Client: A phenylalanine on a loop stands out at this site on the target, a Fido domain-containing protein from Lactobacillaceae. The binder is a nanobody, numbered sequentially rather than by an antibody scheme.

Target: MIYLTREEYISINQLVLRKANSSVIGVQYPQGLDIVVEQPGQVLFGRVLYPNIWIKAAFIIQKITKKHIFQDGNKRTALLAGLTFLKVDGYRLSFTSDEGESLILSVPDSPDNEEIMLTLAEWLKKHCVNFKD

Starting nanobody: DVQLVESGGGLVQPGGSLRLSCAASGFTVSITNMGWFRQAPGKEREFIGAILKLDGSTFYAVSVKGRFTISRDNSKNTLYLQMNSLRPEDTAVYYCAAEIYDRALGRPIIYWGQGTLVTVSS

Consultant: That is the target's Phe45, which lies against the nanobody's Phe37, Ala50, Ala97, Glu99 and Ile110. Every structure and binding outcome here is computed, not measured.

Client: Gain, loss or no change from K53R/S57R/E99Q? In the binder, Lys53 has no lasting contact, Ser57 grazes target Gln39, and Glu99 touches target Leu44 and Phe45, hydrogen-bonding to the latter's backbone.

Consultant: A predicted gain, so this mutant becomes the current lead. Arg53 forms a salt bridge with target Glu38, Arg57 hydrogen-bonds to target Tyr50, and Gln99 bonds to the target backbone at Val43 and Phe45. An amide can donate hydrogen bonds where a carboxylate cannot, which may help, though no single mutation can take the credit.

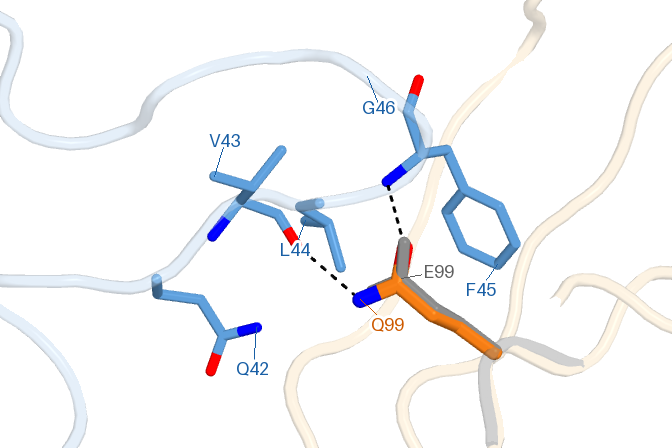
E99Q near target Val43, Leu44 and Phe45, with the old binder overlaid on the new pose (old side chain gray, new orange, target blue). Dashes in these pictures mark polar contacts in a single prediction; the text goes by what most predictions agree on, which may be fewer bonds.

Client: Is G35I/R53H/Q99W worse at binding than the current lead? Gly35 just brushes target Phe45, while Arg53 and Gln99 make the bonds you describe.

Consultant: Yes, it is predicted to be far worse. No reliable pose emerges, so the new contacts are unknown. Extra bulk may crowd the target's loop, and histidine is unlikely to preserve the salt bridge.

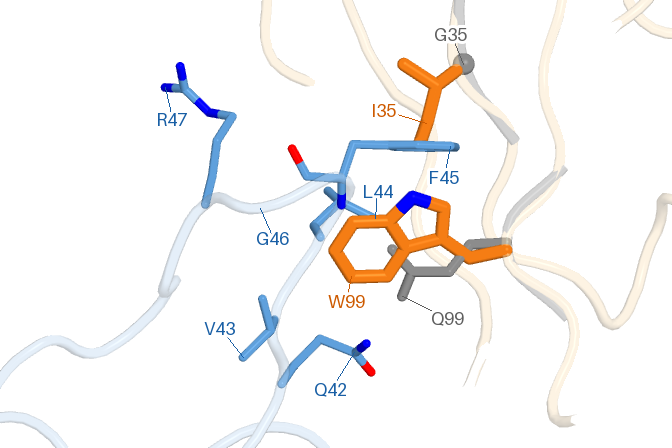
Q99W and G35I overlaid on the earlier design's pose, beside target Gln42 through Arg47.

Client: Could N33Q/R53M cost the binder some grip? Asn33 rests on target Leu44, and Arg53 pairs with target Glu38.

Consultant: Yes, the modelled grip loosens greatly. This mutant cannot be placed with confidence either. Methionine has no charge to offer Glu38, but there are no contacts to show which mutation is responsible.

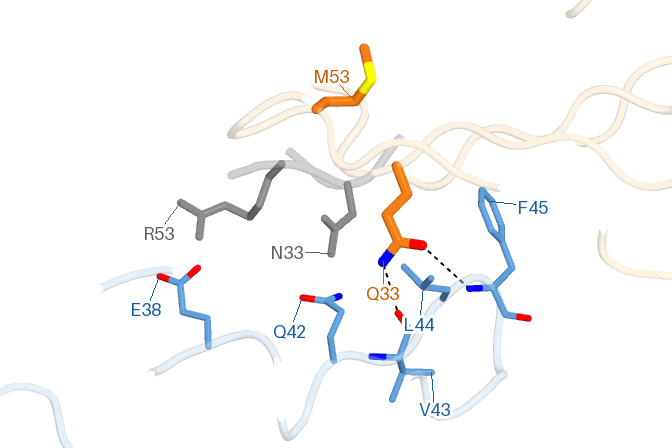
N33Q and R53M with target Glu38, Gln42, Leu44 and Phe45.

Client: Is L52Y/R53H/D55S harmful or helpful to the complex? Leu52 touches target Gln39, Leu44 and Leu49, Arg53 has its salt bridge, and Asp55 meets target Ile35 and hydrogen-bonds to Gln39.

Consultant: Harmful, the predictions say. Ser55 keeps the aspartate's contacts, but Tyr52 trades target Leu49 for Gln42, and His53 lets go of Glu38. Losing the charge pair, the hydrophobic contact or both could explain the drop.

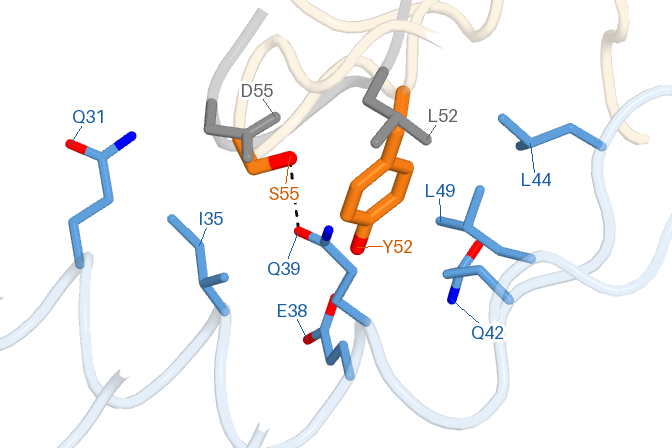
L52Y and D55S with target Ile35, Gln39, Gln42, Leu44 and Leu49.

Client: Should I prioritize M34L/G56A when choosing binders to make? Met34 hardly reaches target Phe45, and Gly56 has no regular partner.

Consultant: Yes, predicted binding rises, and both mutations carry forward. Leu34 still only grazes Phe45 and Ala56 gains no partner, so the contacts don't explain the improvement.

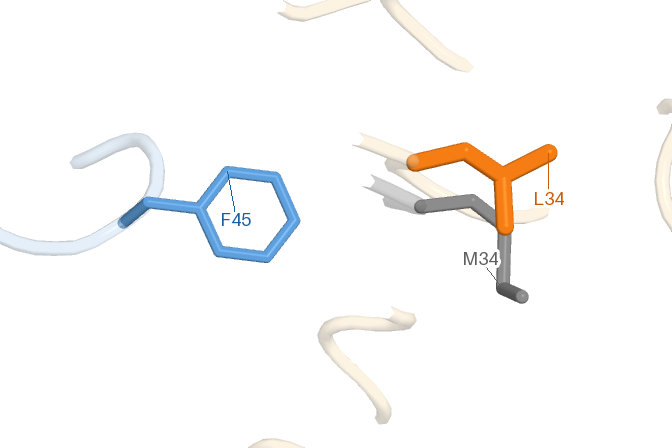
M34L beside target Phe45.

Client: Gain, loss or no change from A98Y/Q99F? Ala98 skims target Phe45, while Gln99 lies against it and bonds to the loop's backbone.

Consultant: A large predicted loss. The binder shifts, Tyr98 finds no steady contact, and its Ala50 and Leu52 leave target Leu44. Phe99 still touches Phe45, but its ring cannot make the backbone hydrogen bonds, which probably contributes.

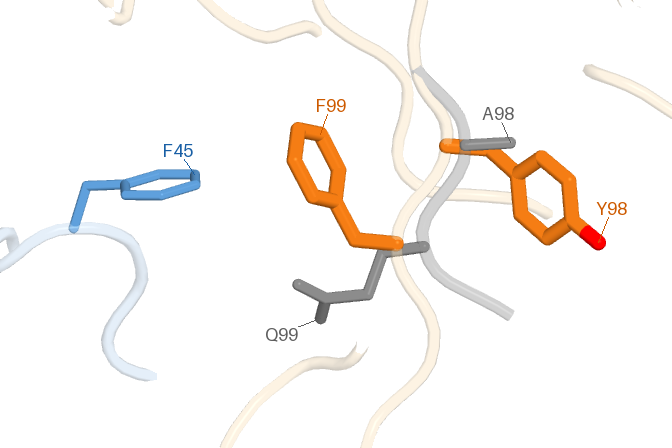
Q99F and A98Y near target Phe45, with the old binder overlaid on the new pose.

Client: Does N33Y bind worse than the current lead? Asn33 touches only Leu44 on the target.

Consultant: No, it is predicted to bind better and takes the lead. Tyr33 hydrogen-bonds to target Glu38 and Gln39 while lying against Gln42 and Leu44. Elsewhere, binder Asp55 gains a salt bridge with target Lys63. Tyrosine seems to span the site, its ring meeting the loop and its hydroxyl reaching the polar helix.

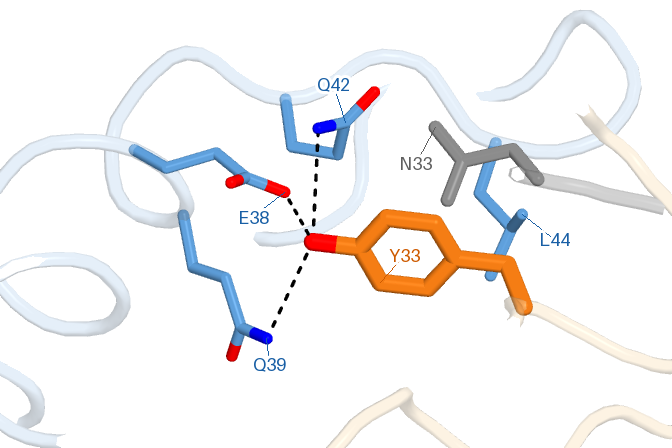
N33Y with target Glu38, Gln39, Gln42 and Leu44.

Client: Could L54V/F59M/Q99K loosen the grip? Leu54 touches target Gln31 and Ile35, binder Phe59 sits against target Leu49, Tyr50 and Glu114, and Gln99 holds the loop's backbone.

Consultant: Yes, the expected grip is far weaker. Val54 meets target Ile35 and Lys63, Met59 meets target Arg47 and Leu49, and Lys99 bonds to target Gln42 instead of the backbone. The lost backbone bonds and aromatic packing are both plausible causes.

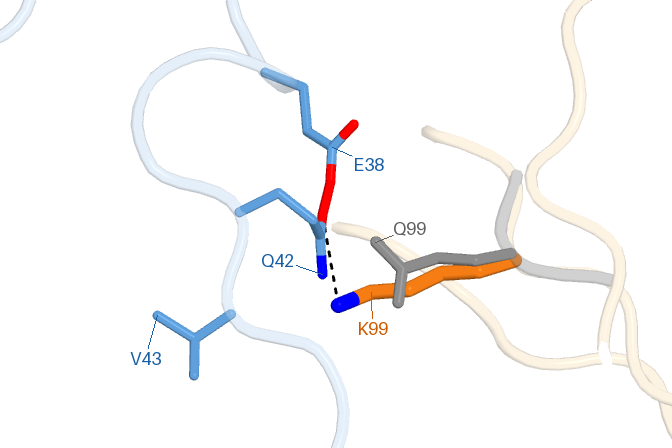
Q99K near target Glu38, Gln42 and Val43, with the old binder overlaid on the new pose.

Client: Would Y33L/D55Q/F59K harm or help? Tyr33 bonds to target Glu38 and Gln39, Asp55 pairs with target Lys63 and Lys67, and binder Phe59 covers target Leu49, Tyr50 and Glu114.

Consultant: It is predicted to do serious harm. With no trustworthy pose, I can only infer why: it removes a hydroxyl, a negative charge and an aromatic ring that all have partners on the target.

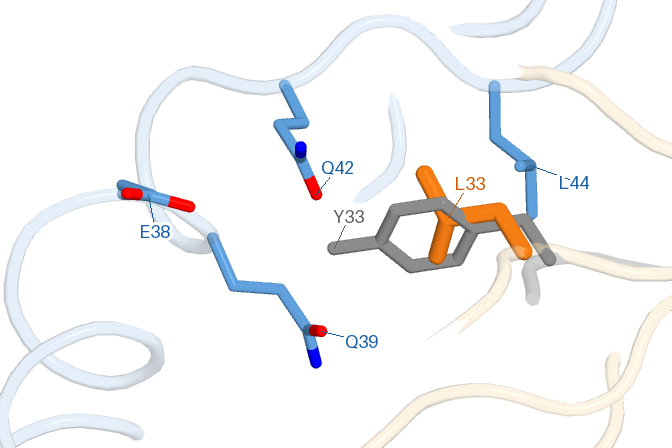
Y33L with target Glu38, Gln39, Gln42 and Leu44.

Client: Does L34M/A50M deserve priority? Leu34 grazes target Phe45, and Ala50 rests against it.

Consultant: Yes, computed binding improves, making this the current lead. The restored Met34 remains marginal, while Met50 reaches target Leu44 as well as Phe45. A longer, flexible hydrophobic side chain may fill space beside the loop, although its effect isn't isolated.

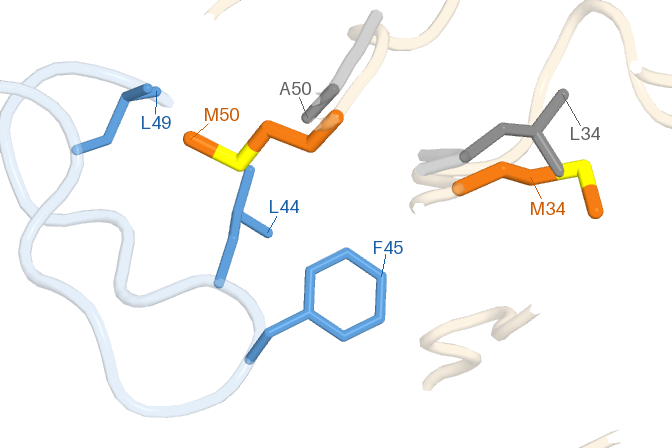
A50M and L34M with target Leu44, Phe45 and Leu49.

Client: Gain, loss or no change from Y33H/L52G/D55W? Tyr33 bonds to target Glu38 and Gln39, Leu52 touches target Leu49, and Asp55 pairs with target Lys63.

Consultant: A large loss is predicted. His33 keeps the Glu38 bond but not the Gln39 one, and Gly52 loses contact. Trp55 bonds to target Tyr29 and spreads over the target's Gly32, Ile35, Phe59, Lys63 and Lys67. That extra surface apparently cannot repay the losses, which include salt bridges at binder positions 55 and 57.

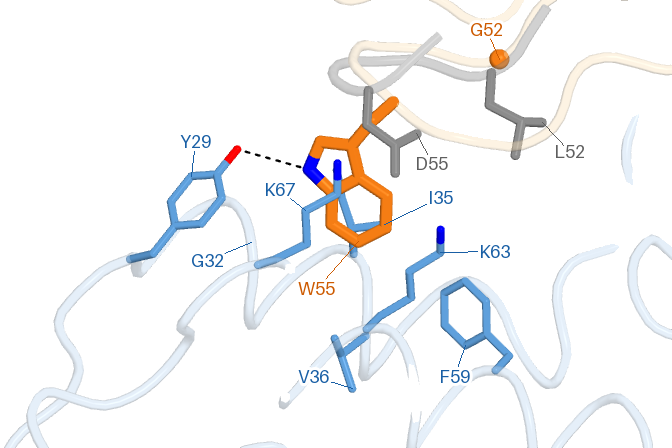
D55W and L52G with target Tyr29, Ile35, Phe59, Lys63 and Lys67.

Client: Is A97S a worse binder than the current lead? Ala97 sits against target Phe45.

Consultant: No, the predictions are comparable, and the lead keeps alanine. Ser97 makes the same contact, suggesting that either small side chain fits.

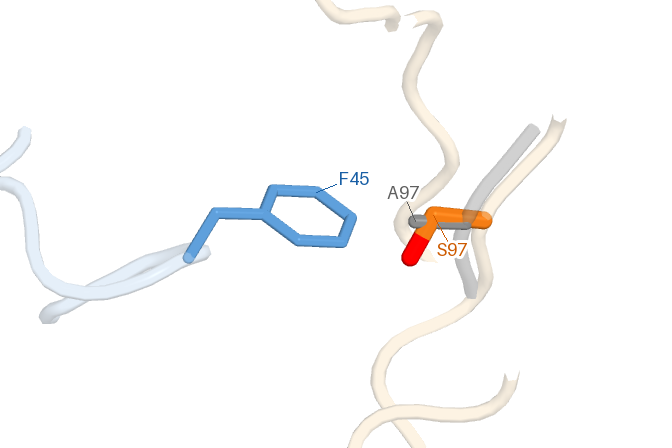
A97S beside target Phe45.

Client: Could R57H cost some grip? Arg57 now forms a salt bridge with the target's Asp112, bonds to its Gln62 and touches its Asn113, though close to its positively charged Lys63.

Consultant: Yes, the modelled grip loosens. His57 merely brushes Asn113. Shorter and mostly neutral, histidine probably lacks both the reach and the charge for those partners.

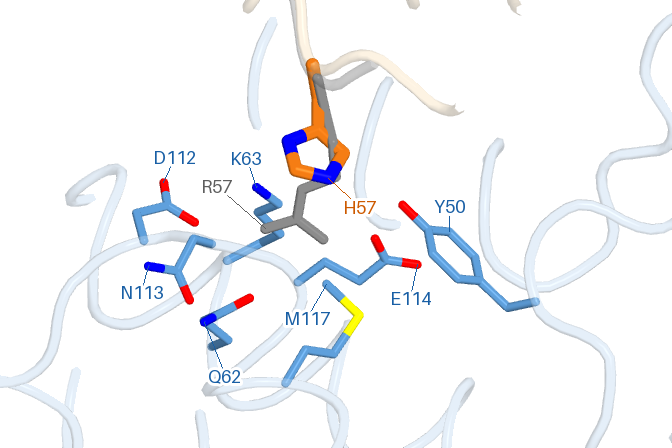
R57H with target Gln62, Lys63, Asp112 and Asn113.

Client: Is M34L/L52M harmful or helpful? Met34 skims target Phe45, and Leu52 lies on target Leu49.

Consultant: Very harmful, by prediction. Leu34 stays marginal, while Met52 touches target Leu44 instead of Leu49. Binder Asp55 and Arg57 both lose their salt bridges. Since an earlier lead tolerates Leu34, I suspect that Met52 unsettles the neighboring binder residues.

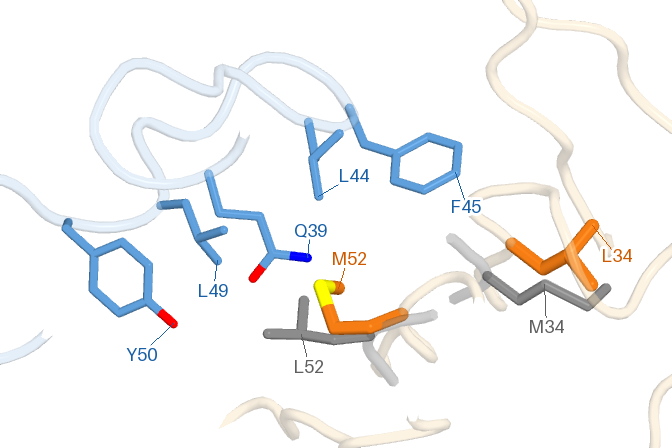
L52M and M34L with target Gln39, Leu44, Phe45 and Leu49.

Client: Should I prioritize R57S? It replaces the arginine that engages target Gln62, Asp112 and Asn113.

Consultant: No, predicted binding falls sharply. Ser57 only grazes target Lys63. As with histidine, relief from a nearby like charge seems not to offset the lost salt bridge and hydrogen bond.

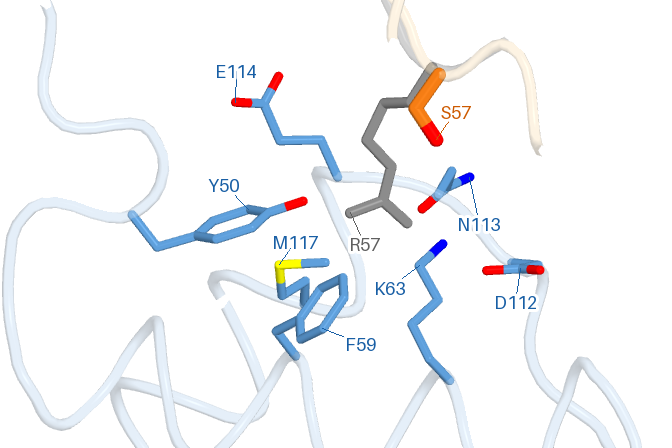
R57S with target Lys63, Asp112 and Asn113.

Client: Gain, loss or no change from I31T/Y33F? Binder Ile31 has no lasting contact, while Tyr33 bonds to target Glu38 and Gln39 and touches Leu44.

Consultant: A large predicted loss. Thr31 also lacks a partner, and Phe33 lies against target Gln42 and Leu44 without either hydrogen bond. The missing hydroxyl is the likeliest cause, though I31T could contribute.

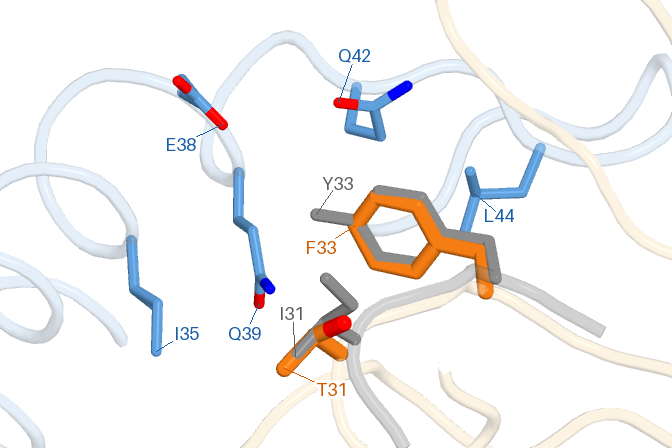
Y33F and I31T with target Glu38, Gln39, Gln42 and Leu44.

Client: Which design is best overall?

Consultant: The lead that emerges from L34M/A50M, which differs from the start by N33Y/A50M/K53R/G56A/S57R/E99Q. It is predicted to bind far better than the starting nanobody, with a confidently modelled interface.

Its sequence: DVQLVESGGGLVQPGGSLRLSCAASGFTVSITYMGWFRQAPGKEREFIGMILRLDARTFYAVSVKGRFTISRDNSKNTLYLQMNSLRPEDTAVYYCAAQIYDRALGRPIIYWGQGTLVTVSS

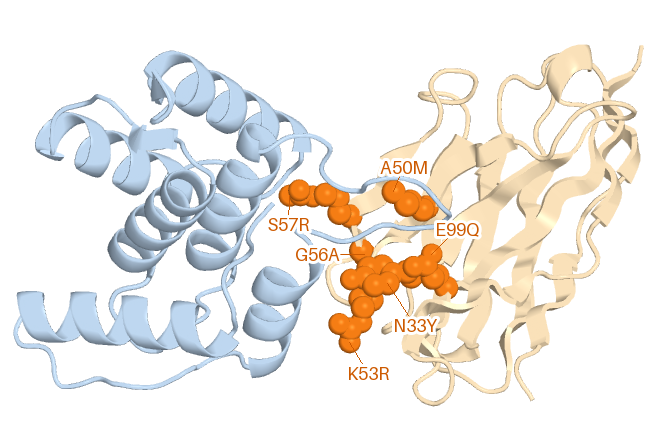
The whole final complex, with the target pale blue, the binder pale orange and side chains that differ from the start as orange spheres.

Client: So what does this target want from a binder?

Consultant: The predictions favor a hydrophobic cradle for target Phe45, built from binder Phe37, Met50, Ile110 and a small residue at 97, with Gln99 bonding to the loop's backbone. They favor tyrosine at 33 for target Glu38 and Gln39, and binder Leu52 and Phe59 against target Leu49. Complementary charges complete the site: binder Arg53 with target Glu38, Asp55 with target Lys63, and Arg57 with target Asp112. The evidence is cleanest for Tyr33 and Arg57, where single mutations isolate the effect.

The predictions disfavor histidine or serine at 57. Less certainly, because these mutations come in combinations, they also argue against aromatics or lysine at 99, replacing Leu52, neutralizing 53 or 55, and giving up the hydroxyl at 33.